# Side-chain substitutions in a minibinder against the nitrite reductase small subunit

This site on the small subunit of an actinomycete nitrite reductase (NADH) posed a mixed chemical problem. Nonpolar side chains on its strands lay near a run of arginines and lysines, so a binder had to cover hydrophobic surface while accommodating charge.

Target: MTEWVEVATLQELRRRKRKLVIIGDTRIALFLVDDRVYALADTCVHKQRSLTKGTVLHGRVICPGHQWAFDLESGRADDRDECQPTHDVRIDDSTVYLDPRPHPAPHRALQEARMSKEP

Starting 64-residue binder: SRRMREQMRIFFEYFLRLIRKLLRRGASRREIRRVIREYRRAWRDTYEILLEEEEEEDDYDYVQ

Co-folded model of the target and the binder:
């Protein structure tokens, strides 16, 4: 079913802390922060800028074109309902693998499920 | 370049918003200083990456 794809080594990620990965037509930004690797869709959902070229601060990646910031773990945009898709990452023997299928971006699912009738 | 300056300005503005939010929540001086240090490192790292990309593009275009 899902096949893990080898995309990087930890050694190469330690140098630049990020890498753009392309699998087919899918662009994925990898980030190394505090010995953890995160993977998000590279094309920002807001204005389609490359997140690999953004800035990482306080557990967020900031879009290079606008002030939207996405949580590296969840993909959630600060103060917004939108989320950047994320990908599962696995590290085995210093080799980084990822699942090229994105997770659906978490939304305010409680909002939808709970109160469709409230004003 | 103009694109580099714009990106770094956007990053600075985001940093200011973050600091204001932390102050409003009563963050300690120690936490604020930590975030300032984090910002300075991230600023430098981003600037160096952007500068390298412009140099590579210029060299490629020039040689071609």
């Amino acid at each position: 079913m899902t096949e893990w794809v080898e995309v990087a080594t930890l050694q190469e990620l330690r140098r630049r802390k990020r890498k753009l990965v392309i699998i087919g037509d899918t662009r994925i930004a990898l980030f190394l922060v505090d010995d953890r690797v995160y993977a998000l869709a590279d094309t920002c959902v807001h204005k389609q800028r490359s997140l690999t070229k953004g800035t990482v601060l306080h557990g967020r990646v900031i879009c290079p074109g606008h002030q939207w910031a996405f949580d590296l773990e969840s993909g959630r945009a600060d103060d917004r309902d939108e989320c950047q898709p994320t990908h599962d990452v696995r590290i085995d023997d210093s080799t980084v693998y990822l699942d090229p299928r994105p997770h659906p971006a978490p939304h305010r699912a409680l909002q939808e499920a709970r109160m469709s009738k409230e004003p | 370049s103009r694109r580099m300056r714009e990106q770094m300005r956007i990053f600075f503005e985001y940093f200011l918003r973050l600091i204001r939010k932390l102050l409003r929540r009563g963050a300690s001086r120690r936490e604020i200083r930590r975030v300032i240090r984090e910002y300075r490192r991230a600023w430098r790292d981003t600037y160096e990456i952007l500068l390298e990309e412009e140099e590579e593009e210029d060299d490629y275009d020039y040689v071609q």

All structures and binding effects were computed, and none was measured. Each design was made from, and compared with, the best one so far, called the parent. Substitutions always refer to the binder.

## Asp58Pro

Asp58Pro left predicted binding essentially unchanged, and the parent was kept. Neither residue made a steady contact with the target from this loop position.

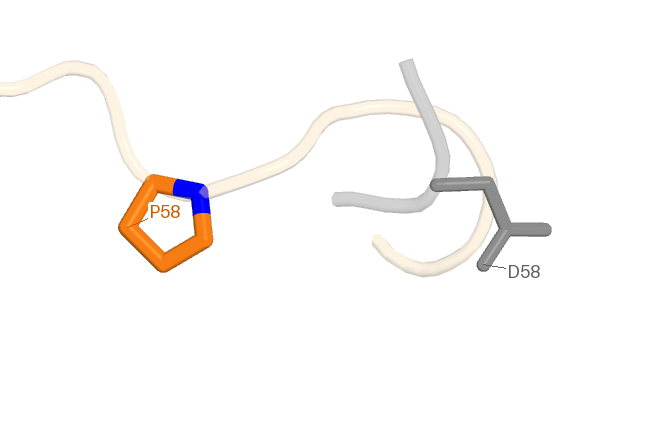
Asp58Pro, with the old binder overlaid on the new pose: old side chains are gray, new ones orange and target residues blue, though none is close enough to appear here. Dashes in these pictures mark polar contacts in a single prediction; the text follows the consensus of the predictions, so the two can differ.

## Val35Ser and Tyr39Gln

Val35Ser with Tyr39Gln reduced predicted binding and was discarded. In the parent's second helix, Tyr39 rested against target Leu57, while Val35 grazed Leu57 and His58. The variant could not be placed reliably, possibly because smaller, polar side chains covered that leucine poorly.

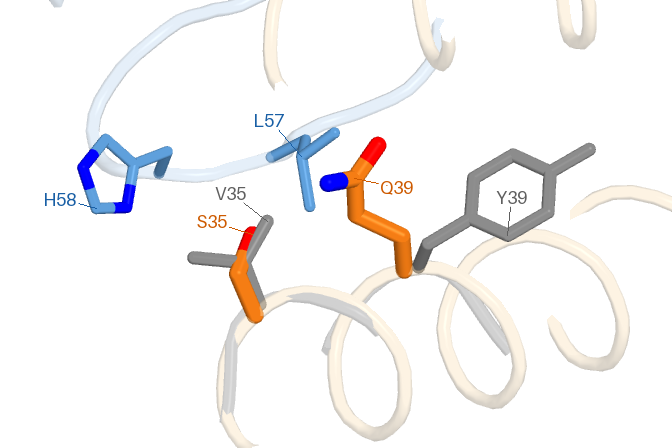
Val35Ser and Tyr39Gln overlaid on the parent's pose, near target Leu57 and His58.

## Phe11Leu, Asp59Asn and Tyr60Thr

Predicted binding was much stronger with Phe11Leu, Asp59Asn and Tyr60Thr, and this design became the parent. In the first helix, Phe11 had touched target Thr55, Leu57 and Ile62, whereas leucine touched only Leu57. Strand positions 59 and 60 had no steady contacts before or after.

Elsewhere, binder Glu38 gained a hydrogen bond to target His58, Ala42 met target Leu57, and Glu56 paired with target Arg16, while Thr46 lost its bond to target Thr55. A smaller residue 11 may have let the helices settle differently, but no substitution was tested alone.

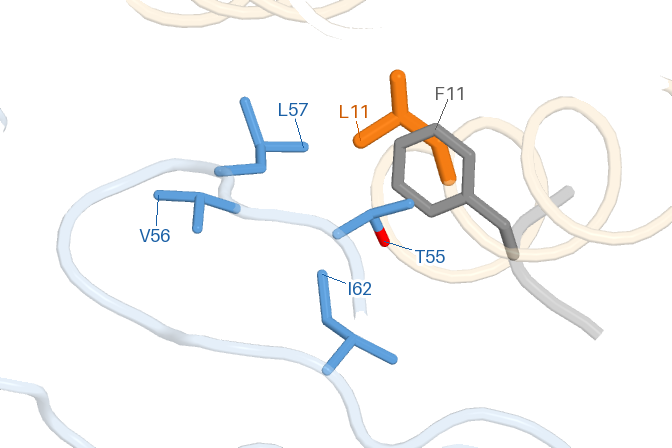
Phe11Leu beside target Thr55, Val56, Leu57 and Ile62.

## Arg25Lys, Arg41Gln and Ala42Ser

Arg25Lys, Arg41Gln and Ala42Ser were predicted to be tolerated but were not carried forward. Position 25 stayed out of contact. Gln41 gave up a salt bridge to target Asp34, and Ser42 traded packing against target Leu57 for a hydrogen bond to the Val56 backbone.

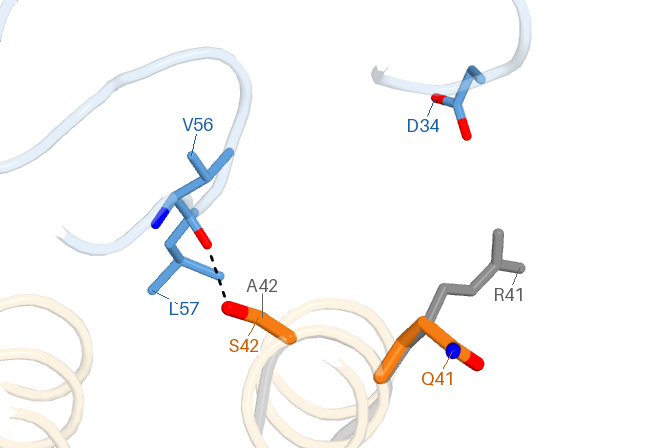
Arg41Gln and Ala42Ser with target Asp34, Val56 and Leu57.

## Ile10Thr and Glu38Asp

Ile10Thr with Glu38Asp gave much lower predicted affinity, so the parent stood. Thr10 still met target Ile62 and Gln67 but lost isoleucine's contact with Pro64. Asp38 preserved the hydrogen bond to target His58. Poorer nonpolar coverage was a plausible cause, although the shorter acid may also have contributed.

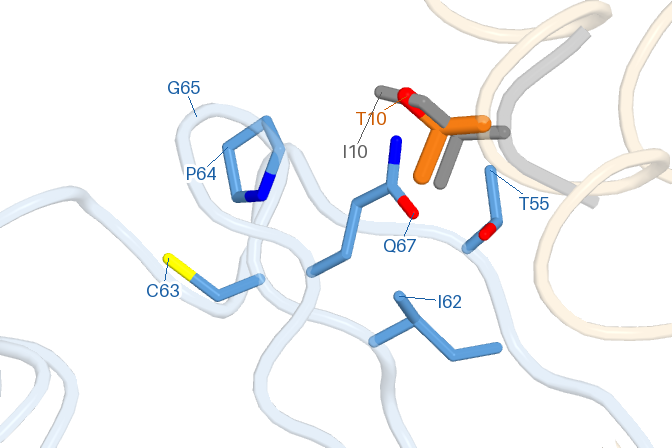
Ile10Thr among target residues including Ile62, Pro64 and Gln67.

## Gln7Leu and Glu57Gly

The calculation strongly favored Gln7Leu with Glu57Gly, and both were carried forward. Gln7 had lain against target Pro64, whereas leucine lay against Gly54. In the binder's loop, Glu57 had lacked a steady partner, but the glycine backbone hydrogen-bonded to target Arg16.

Binder Arg3 also gained a hydrogen bond to the target Lys53 backbone, Thr46 recovered its bond to target Thr55, and Glu52 met target Arg16. Nonpolar packing and a more flexible loop could each have helped.

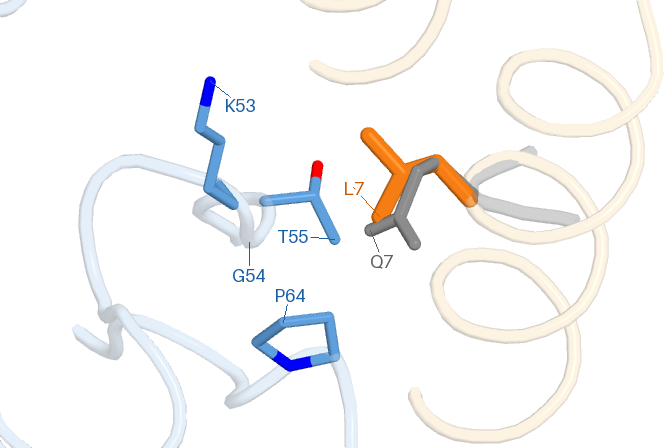
Gln7Leu near target Lys53, Gly54, Thr55 and Pro64.

## Arg41Lys

Predicted binding was about the same with Arg41Lys, which was not retained. The salt bridge to target Asp34 disappeared, as it had with glutamine, suggesting that it contributed little.

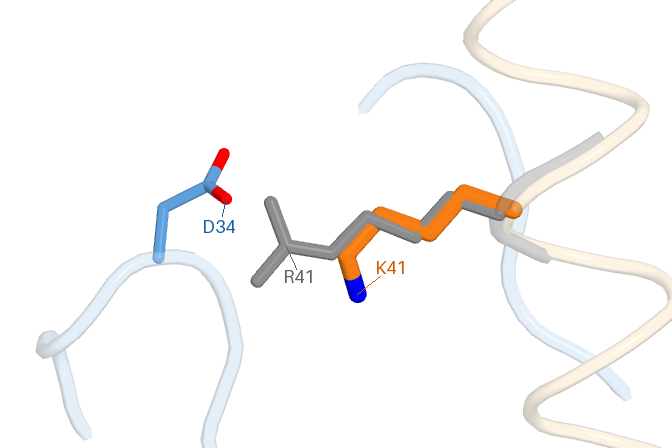
Arg41Lys and target Asp34.

## Tyr14Met, Glu38Ser and Arg41Tyr

Together, Tyr14Met, Glu38Ser and Arg41Tyr were predicted to be severely damaging and were rejected. The parent's Tyr14 nestled among target Leu57, Arg60, Ile62 and Ala69 and hydrogen-bonded to Asp78. Its Glu38 bonded to target His58, and its Arg41 to target Asp34.

No dependable binding arrangement emerged for the variant. Methionine lacks tyrosine's ring and hydroxyl, making position 14 a likely contributor, though its effect was not isolated.

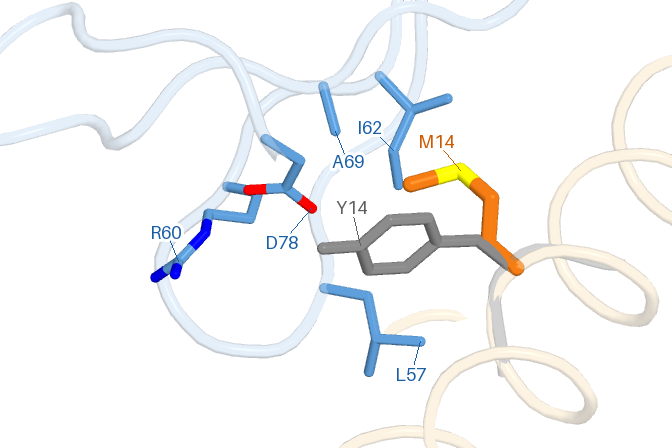
Tyr14Met overlaid on the parent's pose, with target Leu57, Arg60, Ile62, Ala69 and Asp78.

## Glu56Asp and Tyr62Leu

Glu56Asp and Tyr62Leu weakened predicted binding and were dropped. Glu56 had bridged target Arg15 and Arg16, but the shorter aspartate reached only Arg16. Leu62 kept tyrosine's contact with target Ile22. Binder Glu52 switched its salt bridge from target Arg15 to Arg16, while Lys21 lost target Asp79 and Ile49 lost target Lys17, so the cost may have been spread widely.

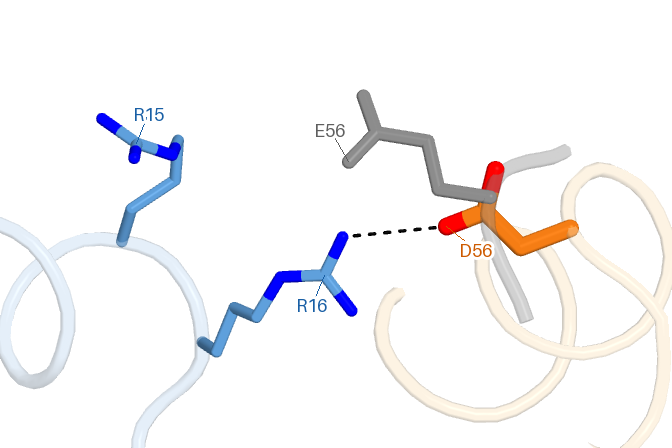
Glu56Asp beside target Arg15 and Arg16.

## Leu11Asp, Asp45Asn and Glu52Phe

The combination of Leu11Asp, Asp45Asn and Glu52Phe was disfavored by the calculation and set aside. Asp11 hydrogen-bonded to target Thr55, but both it and binder Leu18 lost contact with target Leu57. Position 45 still only brushed target Lys17. Phe52 lay along target Arg15 and Arg16, without glutamate's salt bridge to Arg15. Placing a charge beside the hydrophobic patch may have outweighed the new hydrogen bond.

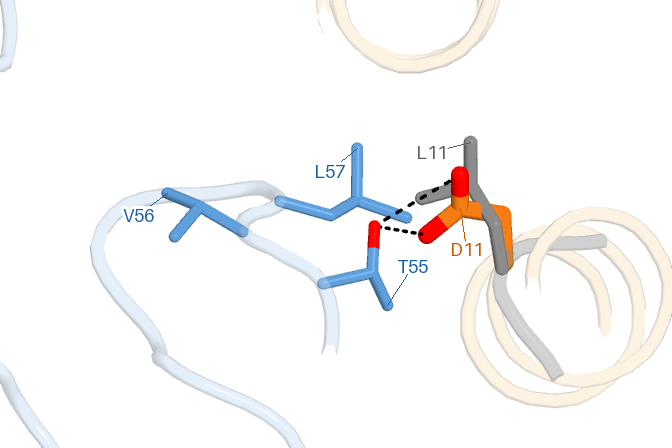
Leu11Asp with target Thr55, Val56 and Leu57.

## Leu11Ser and Tyr39Phe

Predicted affinity was far lower with Leu11Ser and Tyr39Phe, and neither was kept. Both original residues had covered target Leu57, with Leu11 also touching Thr55, and the variant's placement was uncertain. The result again suggested a need for nonpolar bulk at position 11, although loss of the Tyr39 hydroxyl could also have mattered.

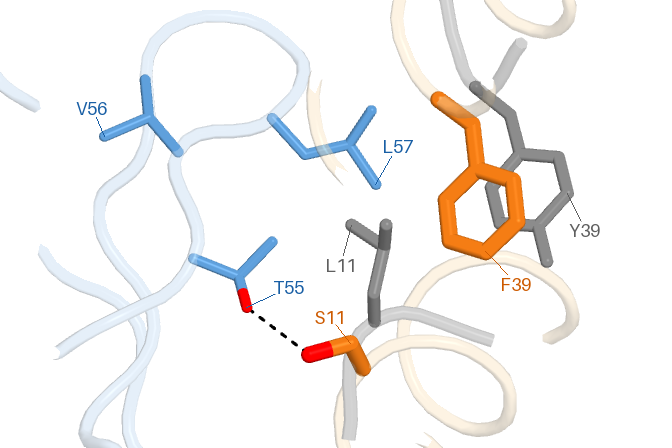
Leu11Ser and Tyr39Phe overlaid on the parent's pose, near target Thr55, Val56 and Leu57.

## Glu38Ile, Asp61Asn and Val63Arg

Glu38Ile, Asp61Asn and Val63Arg greatly reduced predicted binding, leaving the parent in place. Binder Asp61 and Val63 had paired backbone to backbone with the target strand at Leu20 and Ile22. Asp61 also formed a salt bridge with target Lys19, and Val63 touched target Ile23.

The variant could not be modelled with confidence. Removing the acid, putting arginine on a nonpolar strand, or losing Glu38's hydrogen bond to target His58 could each have been responsible.

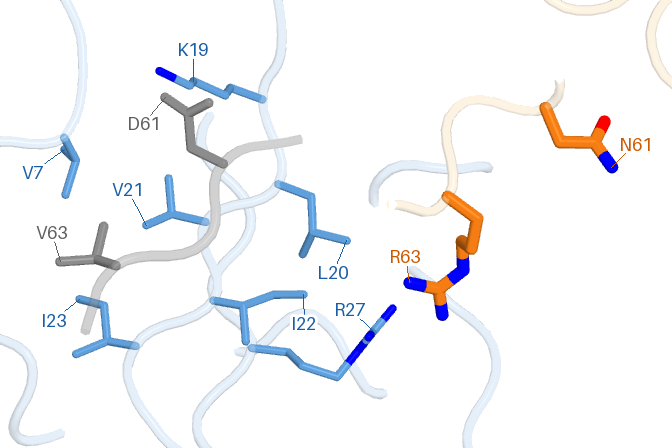
Asp61Asn and Val63Arg overlaid on the parent's pose, along target Lys19 to Ile23.

## Glu52Leu

Glu52Leu improved predicted binding and gave the next parent. Leucine surrendered the salt bridge to target Arg15 and lay against both Arg15 and Arg16, while binder Glu53 gained a salt bridge to target Lys53. Arginine has a hydrocarbon stem beneath its charged tip, which probably suited leucine. Phenylalanine had made similar contacts, but its accompanying substitutions obscured its effect.

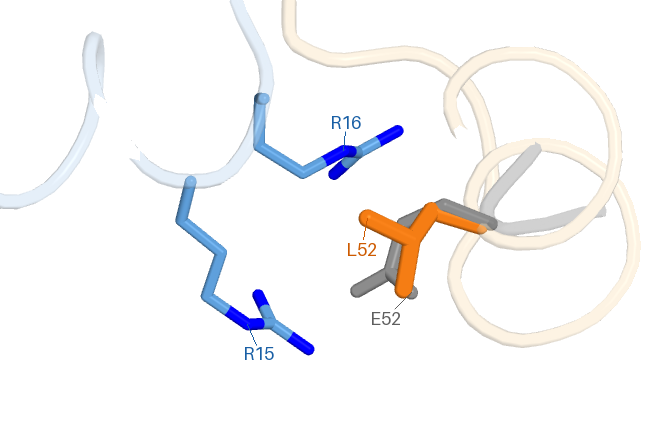
Glu52Leu beside target Arg15 and Arg16.

## Leu16Ile and Thr60Tyr

With Leu16Ile and Thr60Tyr, predicted binding was effectively unchanged, and the parent was retained. Position 16 had no steady target contact, and tyrosine touched target Leu20 as threonine had. Binder Ala42 lost its contact with target Leu57 without evident net cost.

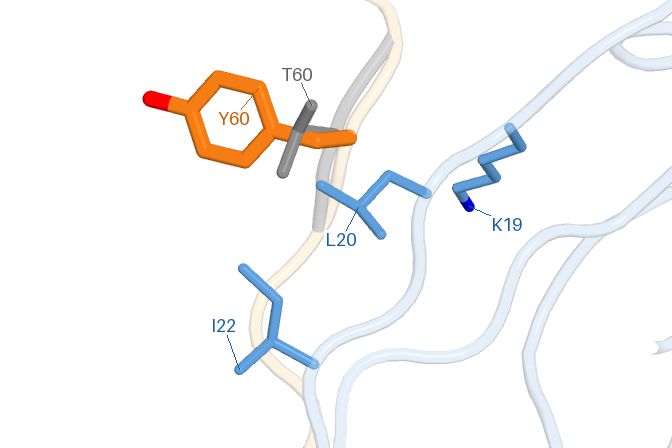
Thr60Tyr with target Lys19, Leu20 and Ile22.

## Ile10Trp and Thr46Gln

Ile10Trp with Thr46Gln was predicted to be highly damaging and was discarded. Trp10 kept target Ile62 and Gln67 but lost Pro64, as threonine had. Gln46 maintained hydrogen bonding to target Thr55 and also reached the Lys53 backbone. However, the binder shifted, separating its Arg3 from target Lys53 and its Leu7 from target Gly54. Either larger side chain may have forced that movement.

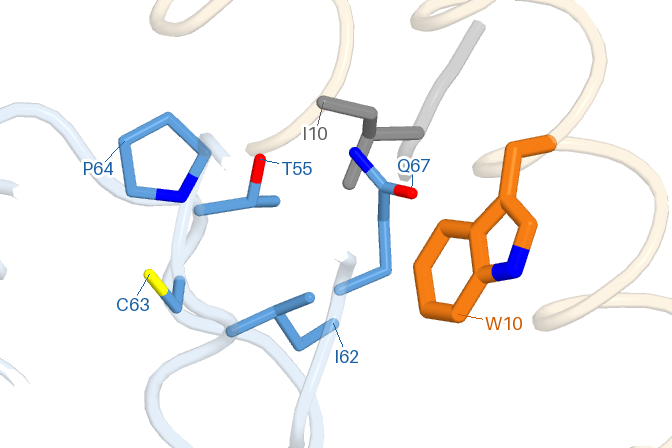
Ile10Trp among target residues including Ile62, Pro64 and Gln67.

## Ile49Val, Glu56Tyr and Asn59Arg

Ile49Val, Glu56Tyr and Asn59Arg lowered predicted affinity and were not adopted. Val49 preserved contact with target Lys17 and Arg18. Tyr56 lost the salt bridges to target Arg15 and Arg16, only skimming the latter. Arg59 still touched target Arg16 but lost asparagine's contact with Lys19 and its hydrogen bonds to the Arg18 and Leu20 backbones. Removing an acid and adding a base probably suited this positive surface poorly.

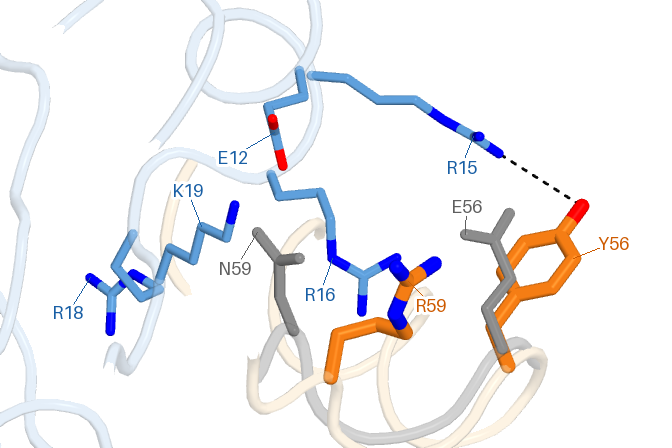
Glu56Tyr and Asn59Arg near target Glu12, Arg15, Arg16, Arg18 and Lys19.

## The final design and the target's preferences

The best design carried Gln7Leu, Phe11Leu, Glu52Leu, Glu57Gly, Asp59Asn and Tyr60Thr. Its predicted binding was much stronger than that of the starting binder, and its interface was modelled with confidence.

Final binder: SRRMRELMRILFEYFLRLIRKLLRRGASRREIRRVIREYRRAWRDTYEILLLEEEEGDNTDYVQ

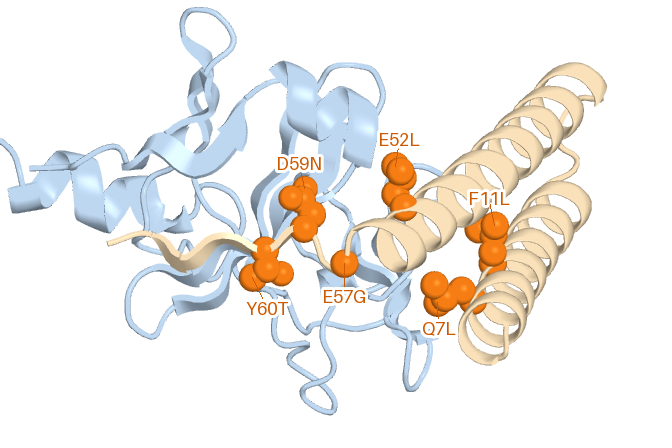
The final complex, with the target pale blue, the binder pale orange and side chains that differ from the start as orange spheres.

The predictions favored a binder that covered target Gly54, Leu57, Ile62 and Pro64 with medium-sized aliphatic residues at positions 7, 10 and 11, supported by Tyr14 and Tyr39. Hydrogen bonds bordered this patch, from binder Tyr14, Glu38 and Thr46 to target Asp78, His58 and Thr55, respectively. At target Arg15 and Arg16, the favored combination was Leu52 for packing, Glu56 for charge and reach, and a flexible Gly57. Binder Asn59, Asp61 and Val63 then paired with the target strand.

The calculations disfavored designs with small polar residues at positions 10 or 11, added bulk at 10 and 46, or replacements for Tyr14, Glu38, Tyr39, Glu56 or the strand-pairing residues. Most of these preferences were inferred from grouped substitutions, and only Glu52Leu was shown to improve predicted binding by itself.